# Editing a minibinder against a DUF4286 protein

The target is a DUF4286 domain-containing protein from Mucilaginibacter.

Target sequence: MIIYNETFVVDEGIHEQWLAWVKENHIANIIATGDFQSHQILRVLNSPNEGVTYCIQYFTDHVDKHEHFMLYHMNPLHIAHNQQFENRFVLFNTLMEQIN

Starting binder: MEEKLEKIYELQKKFLETNSFSEKLKLQREIKNIVREIEKEEGIEILVAMIATDKGDYVEFLFIIEVDGEYYRLIQTVPLKN

Here is the predicted structure of the unmutated complex.
């Protein structure tokens, strides 16, 4: 299983608004592309800094699906997120393979 | 232009080195302010600044810009090891 991981560190003052918005918009739209089979949302516990850290993980059975997402769908989805939350987050992406 | 791009690279290196969210956010704002200067000088619109993707040996920093209704991706890489 291939995992496309988006790690967001979100401003503490708006992280609940951010979570609600990404569930309804960002995540929903990523899943609607058909490139990913499922997702999960994780909150990182015991973060050493201010801000609230979330990992949103999208699962697919083939790396080509992630490449297709990056080529054809990523721009408008991240533009929309940025319009909502500019200057209130940091984003790191990682592509991983499930070993177990 | 070249001076501003060199400054962005140095700030991206600091961004990767620090473990502090408040410092990362400050560095991201500093980078964005330089990008706004470029935007003003070149007549471009920056829609996303910036997305960091870990590629193992280096990080890709992605910017999405708009010029005359067309979207472009700008990528800068910063090595994680010498």
């Amino acid at each position: 299983m291939i995992i496309y991981n988006e790690t967001f560190v979100v401003d503490e003052g708006i992280h609940e608004q951010w979570l609600a918005w990404v569930k309804e918009n960002h995540i929903a739209n990523i899943i609607a592309t058909g490139d990913f089979q499922s997702h999960q949302i994780l909150r990182v516990l015991n973060s050493p800094n201010e801000g609230v850290t979330y990992c949103i993980q999208y699962f697919t059975d083939h790396v080509d699906k992630h490449e297709h997402f990056m080529l054809y769908h990523m721009n408008p989805l991240h533009i929309a997120h940025n319009q909502q939350f500019e200057n209130r987050f940091v984003l790191f992406n990682t592509l991983m393979e499930q070993i177990n | 232009m070249e001076e501003k791009l060199e400054k962005i690279y140095e700030l991206q290196k600091k961004f990767l080195e620090t473990n502090s969210f408040s410092e990362k956010l400050k560095l991201q704002r500093e980078i964005k302010n330089i990008v706004r200067e470029i935007e003003k000088e070149e007549g471009i619109e920056i829609l996303v600044a910036m997305i960091a993707t870990d590629k193992g040996d280096y990080v890709e920093f992605l910017f999405i810009i708009e010029v005359d209704g067309e979207y472009y991706r700008l990528i800068q890489t910063v090595p994680l090891k010498n």

All structures and binding outcomes here are computed predictions, not measurements.

## 1. F21I

In the starting binder, our first template, Phe21 on helix 2 rests against target Val9, Val10, Asn49, Gly51 and Val90. Does F21I help or hurt binding?

Result: Neither, in the prediction, so the template stays. Ile21 touches only target Val9 and Glu50, suggesting that the aromatic ring is dispensable.

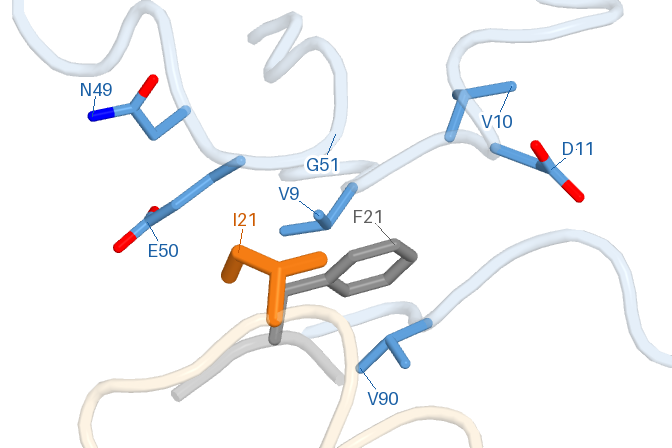
F21I near target Val9, Glu50 and Val90, with the old side chain gray, the new one orange and target residues blue. Each close-up shows one of several predicted models, with close polar atoms joined by dashes; only those that persist from model to model count as bonds in the text.

## 2. L16E/L25F/T53R

Binder Leu16 on helix 1 grazes target Phe92, Leu25 on helix 2 meets target Phe89, and Thr53 on strand 1 meets target Asn93. Does L16E/L25F/T53R improve, impair or maintain binding?

Result: It greatly impairs predicted binding. No reliable complex emerges, so the cause is unclear, though added bulk and charge are both candidates.

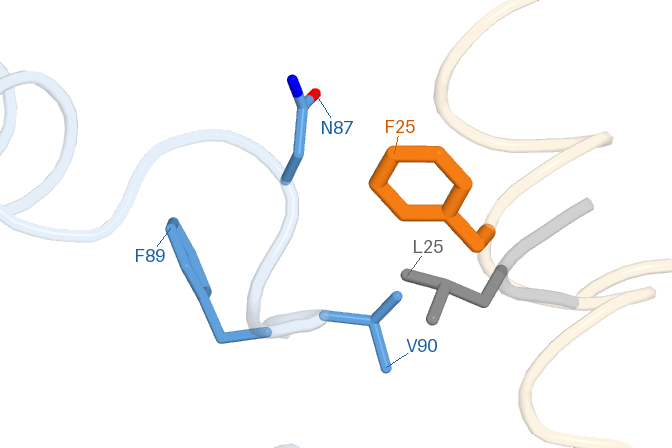
L25F beside target Asn87, Phe89 and Val90.

## 3. T53S

Binder Thr53 leans on target Asn93. Is T53S alone worse than the template?

Result: No, it is predicted to bind better and becomes the template. Ser53 hydrogen-bonds to Asn93, while binder Ile64 loses touch with target Met74. Dropping threonine's methyl group may free the hydroxyl to face its partner.

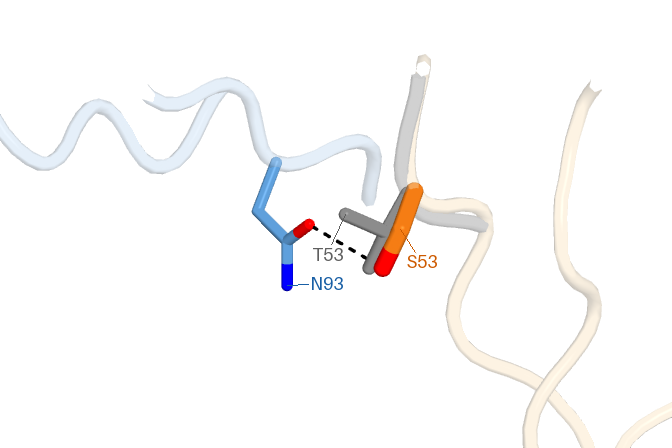
T53S beside target Asn93.

## 4. F21L/K24L/R36K

On binder helix 2, Phe21 covers the target patch around Val9 and Val90, Lys24 touches that same Val90, and Arg36 forms a salt bridge with target Glu86. What is the verdict on F21L/K24L/R36K?

Result: Favourable; predicted binding goes up, and all three edits enter the template. Leu21 keeps much of the patch, Leu24 retains Val90, and Lys36 has no lasting partner. Binder Asn19 and Leu25 gain target Pro48 and Asn87, respectively. The leucines may suit this valine-rich surface, but no edit can be credited alone.

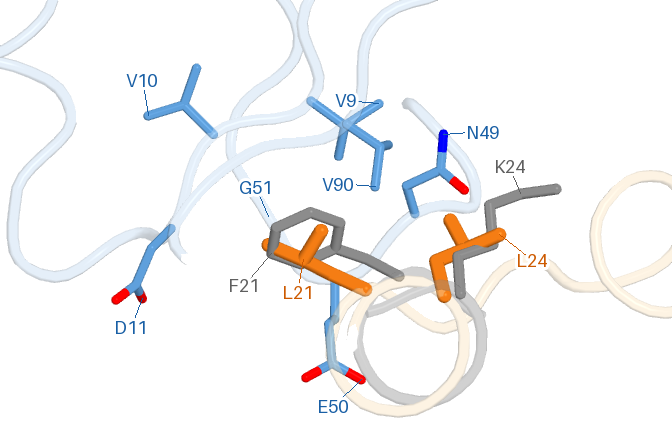
F21L/K24L near target Val9, Val10, Asp11 and Val90.

## 5. L47K/S53T/R73F

Leu47 on binder strand 1 touches target Ile79 and makes a backbone hydrogen bond to target Asn82. Ser53 bonds to target Asn93, and Arg73 on strand 3 to the target's Asn75 and Met70 backbone. Does L47K/S53T/R73F help or hurt?

Result: It hurts modelled binding. Lys47 meets target Gln83, Thr53 touches Asn93 without bonding, and Phe73 only brushes Asn75. The lost hydrogen bonds plausibly contribute.

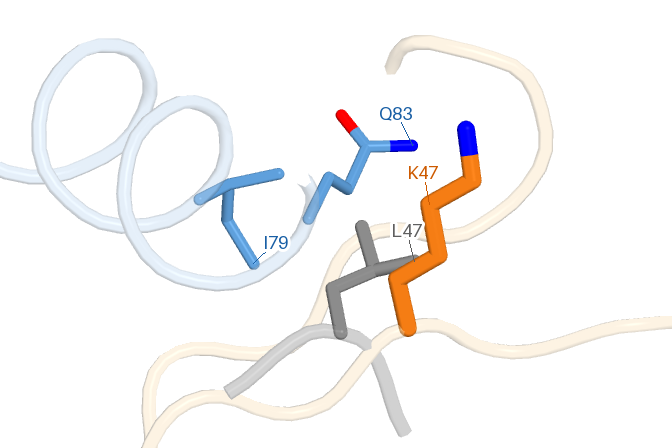
L47K beside target Ile79 and Gln83.

## 6. L21I

Binder Leu21 contacts target Val9, Val10, Asp11, Glu50 and Val90. What should we expect from L21I?

Result: It is predicted to maintain binding, and Leu21 stays. Ile21 trades target Val10 and Asp11 for Gly51. This patch seems to tolerate either shape of a similarly sized hydrophobic side chain.

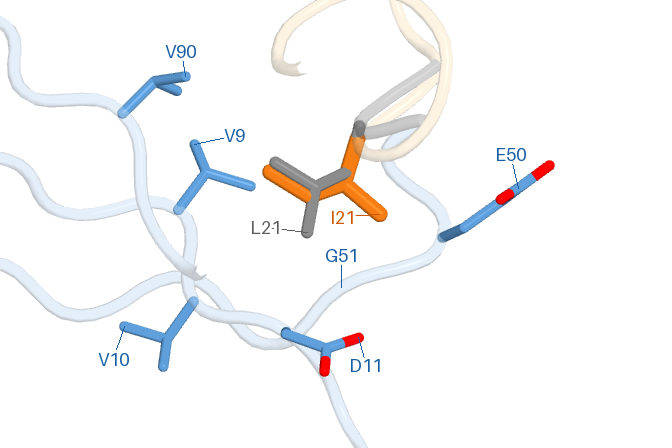
L21I near target Val9, Glu50, Gly51 and Val90.

## 7. N19D/L21V/R73Q

Binder loop residue Asn19 touches target Pro48, Leu21 covers the target's Val9 patch, and Arg73 bonds to target Met70 and Asn75. Is N19D/L21V/R73Q worse than the template?

Result: Yes, predicted binding is worse. Gln73 keeps both bonding partners, but Asp19 only skims Pro48, and both Val21 and Leu24 lose target Val90. Thinner packing there is a plausible cause.

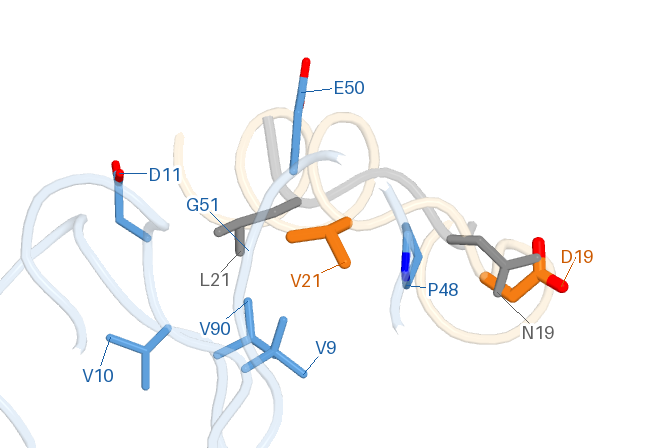
N19D/L21V near target Val9, Pro48, Gly51 and Val90.

## 8. L21V/I51L/A52V

Binder Leu21 sits on the target's Val9 patch. On strand 1, Ile51 touches target His78 and Leu91, while Ala52 lies against target Phe92 and pairs backbones with target Leu91 and Asn93. How does L21V/I51L/A52V fare?

Result: Very unfavourably; computed binding drops sharply. Leu51 keeps its partners, but Val21 reaches only Val9, and Val52 loses the bond to Leu91. A larger residue at 52 may pry the paired strands apart.

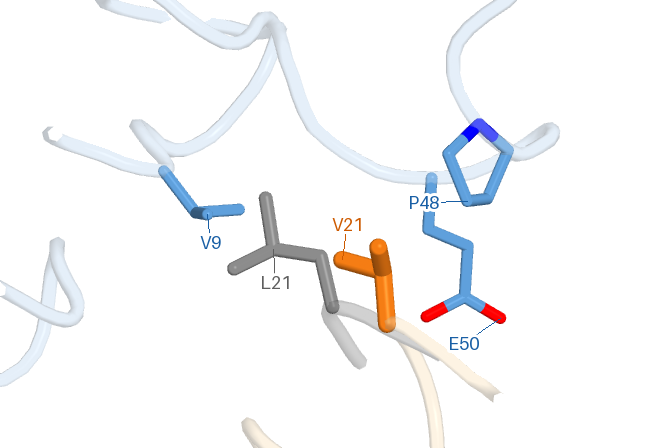
L21V near target Val9, Pro48 and Glu50, with the old binder overlaid on the new pose.

## 9. N19I/S20K/Q28V

In the binder loop, Asn19 touches target Pro48 and Ser20 hydrogen-bonds to target Glu50. Gln28 on helix 2 bonds to the backbone of target Phe89. Does N19I/S20K/Q28V help or hurt?

Result: It badly hurts predicted binding, and the binder cannot be placed with confidence. Valine cannot reproduce glutamine's side-chain hydrogen bond, which may be part of the reason.

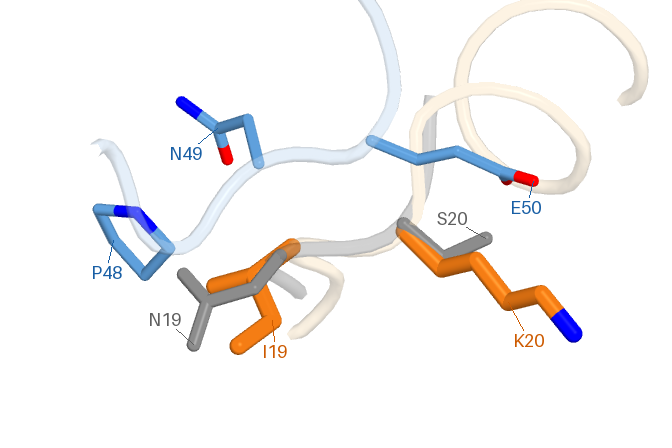
N19I/S20K beside target Pro48, Asn49 and Glu50.

## 10. N19S/L21Y/I64L

Binder Asn19 meets target Pro48, Leu21 covers the target's Val9 patch, and Ile64 on strand 2 touches target Asn75 and Ile79. Does N19S/L21Y/I64L improve, impair or maintain binding?

Result: It is expected to impair binding severely. Tyr21 adds hydrogen bonds to target Asp11 and Arg88, yet Ser19 loses Pro48, Leu64 loses Ile79, and binder Leu24 and Leu25 leave target Val90 and Phe89. The new bonds apparently cannot repay the lost packing.

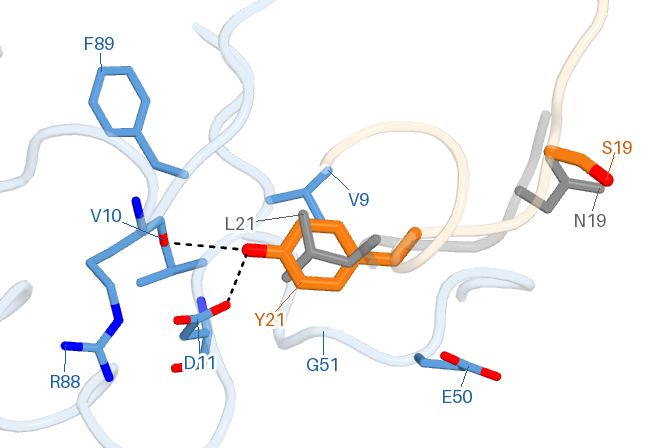
N19S/L21Y near target Val9, Asp11, Glu50 and Arg88.

## 11. F15L/Q28Y/D54L

Phe15 on binder helix 1 rests on target Val90 and Phe92. Gln28 bonds to target Phe89, and Asp54's backbone to target Asn93 and Thr94. Is F15L/Q28Y/D54L worse than the template?

Result: Yes, far worse in the prediction. Leu15 makes no persistent contact, Tyr28 swaps the hydrogen bond for contact with Val90, and Leu54 keeps only Asn93. Several anchors seem to loosen together.

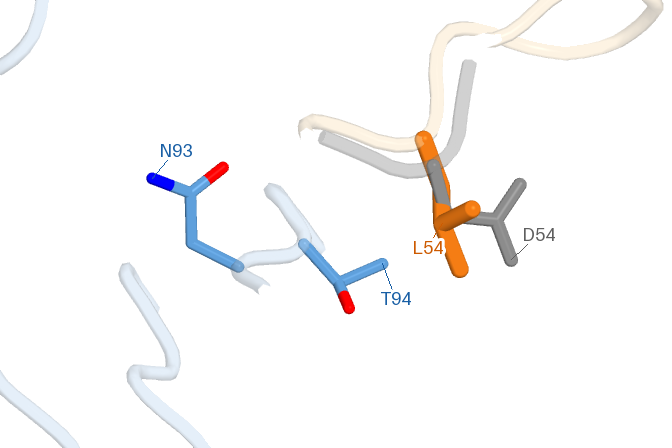
D54L beside target Asn93 and Thr94.

## 12. F15D/L25F/I64L

Binder Phe15 touches target Val90 and Phe92, Leu25 meets target Asn87 and Phe89, and Ile64 meets target Asn75 and Ile79. What verdict does F15D/L25F/I64L earn?

Result: Strongly unfavourable; predicted binding plunges. There is no dependable structure to inspect, but burying aspartate against a hydrophobic surface would probably be costly.

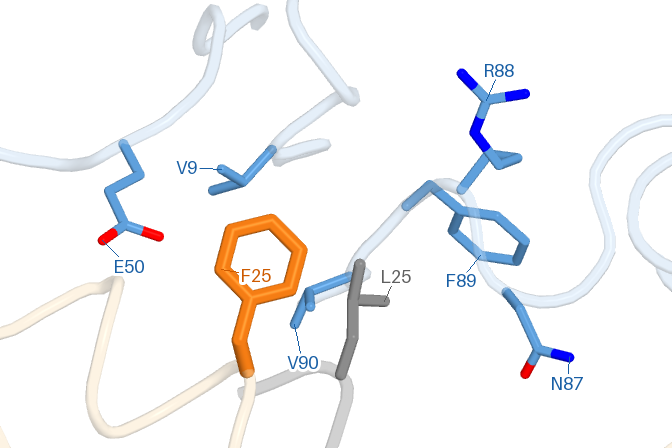
L25F near target Asn87, Arg88, Phe89 and Val90.

## 13. L24V/S53A/D54K

Binder Leu24 touches target Val90, while Ser53 and the Asp54 backbone bond to target Asn93. Does L24V/S53A/D54K help or hurt?

Result: It hurts computed binding greatly, leaving the binder's position uncertain. The shorter side chain at 24, missing hydroxyl at 53 and reversed charge at 54 could each contribute.

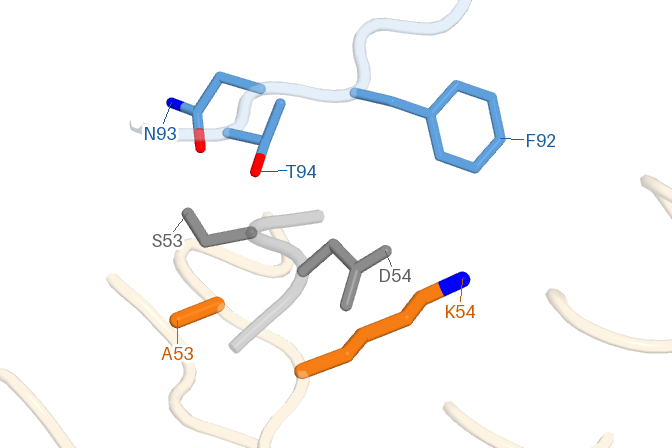
S53A/D54K overlaid on the template's pose near target Phe92, Asn93 and Thr94.

## 14. F15L/L24E/K32Y

Binder Phe15 and Leu24 share target Val90, and Lys32 on helix 2 forms a salt bridge with target Glu86. What should we expect from F15L/L24E/K32Y?

Result: Predicted binding is greatly impaired, with no trustworthy arrangement of the partners. Tyrosine cannot form the salt bridge, and glutamate may sit poorly against Val90.

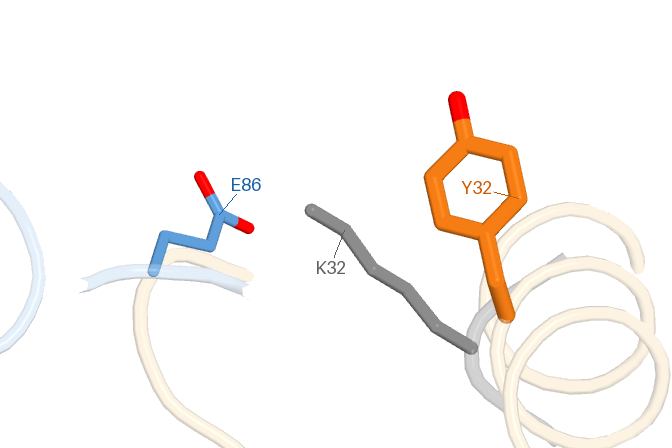
K32Y overlaid on the template's pose beside target Glu86.

## 15. L62T/R73Q/Q76E

Leu62 on binder strand 2 touches target Met74. On strand 3, Arg73 bonds to target Met70 and Asn75, while Gln76 has no regular target partner. Is L62T/R73Q/Q76E worse than the template?

Result: Yes, it is predicted to be much worse, and its contacts are unresolved. Gln73 keeps its bonds in design 7, so suspicion leans toward the smaller, polar Thr62 or charged Glu76.

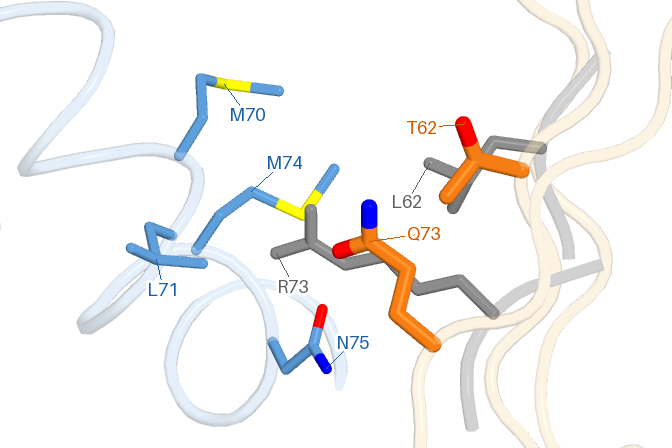
L62T/R73Q overlaid on the template's pose near target Met70, Met74 and Asn75.

## 16. E70K

Glu70 on binder strand 3 makes no consistent contact with the target. What is the verdict on E70K?

Result: Very unfavourable; modelled binding falls steeply, and no convincing complex appears. Contacts do not explain this, though reversing the charge might disturb the binder's fold or electrostatics.

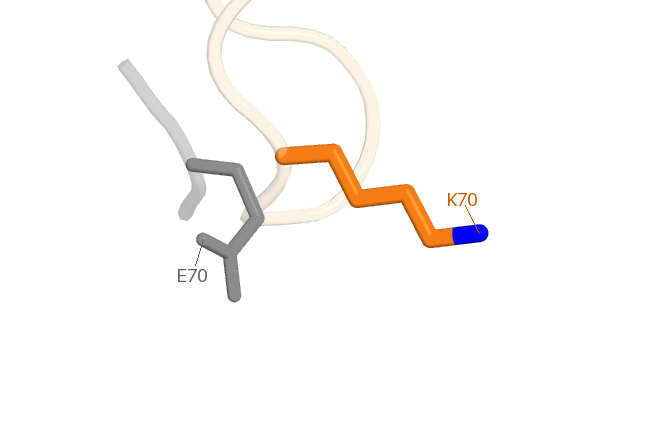
E70K overlaid on the template's pose, with no target residue close enough to draw.

## 17. L24K/A52S/S53P

Binder Leu24 touches target Val90, Ala52 pairs with target Leu91 and Asn93, and Ser53 also bonds to Asn93. Does L24K/A52S/S53P help or hurt?

Result: It hurts predicted binding severely, and the docking is unreliable. Lys24 is tolerated in the starting binder, so the strand edits look likelier causes, especially as proline fits strands poorly and lacks serine's hydroxyl.

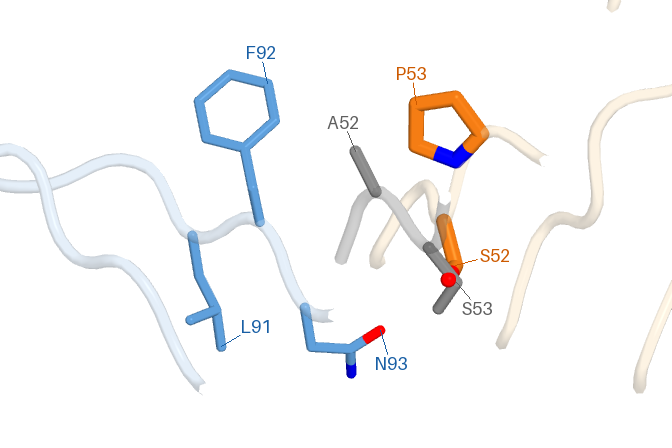
A52S/S53P overlaid on the template's pose beside target Leu91, Phe92 and Asn93.

## 18. K14Q/L47K/R73Q

Lys14 on binder helix 1 has no stable target partner, Leu47 meets target Ile79 and Asn82, and Arg73 bonds to target Met70 and Asn75. Does K14Q/L47K/R73Q improve, impair or maintain binding?

Result: It improves predicted binding and becomes the template. Gln14 remains unengaged, Lys47 lies along target Ile79 and Gln83, and Gln73 both touches and bonds to Asn75. Binder Lys32 and Val48 gain hydrogen bonds to Asn82, although Ser20 and Leu21 shed contacts. A closer fit to the target helix may explain the gain, but L47K and R73Q each appear in poorer designs too, so neither earns sole credit.

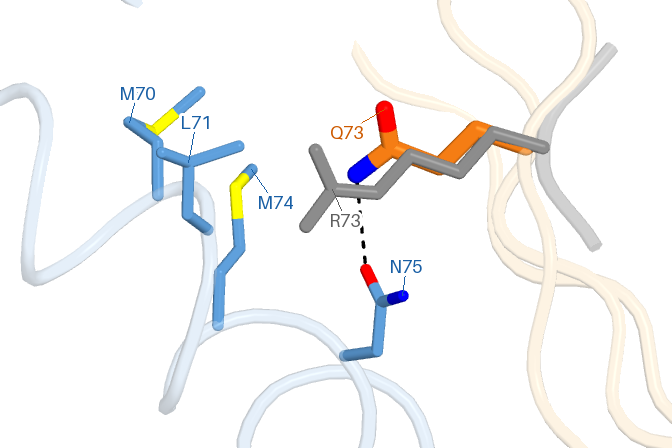
R73Q near target Met70, Leu71, Met74 and Asn75.

## What the target wants

Design 18 is the best overall, with far better predicted binding than the start. It carries K14Q/F21L/K24L/R36K/L47K/T53S/R73Q.

Final binder: MEEKLEKIYELQKQFLETNSLSELLKLQREIKNIVKEIEKEEGIEIKVAMIASDKGDYVEFLFIIEVDGEYYQLIQTVPLKN

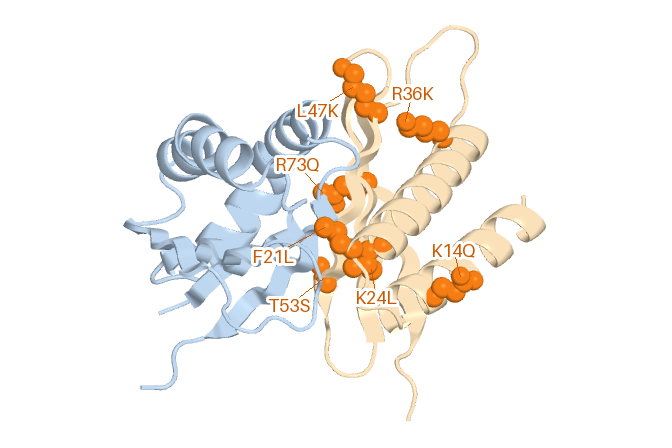
The final complex, with the target pale blue, the binder pale orange and side chains changed from the start as orange spheres.

The predictions favor a binder strand paired with the target's Leu91 to Asn93, using a small alanine at 52 and serine at 53. Only T53S shows a benefit in isolation. Nearby, they favor hydrophobic binder residues Phe15, Leu21, Leu24 and Leu25 over target Val9, Phe89, Val90 and Phe92, with isoleucine also acceptable at 21. Binder Gln28 and Lys32 add polar links to target Phe89, Asn82 and Glu86.

Along the target helix, the favored design combines packing from binder Ile51, Leu62, Ile64 and Tyr71 with a long side chain at 47 and a hydrogen-bonding one at 73.

The predictions argue against replacing Phe15, placing valine or tyrosine at 21, enlarging Ala52 or removing the hydroxyl at 53, though these warnings come from combined edits. E70K is harmful by itself, so even a position without target contacts deserves caution.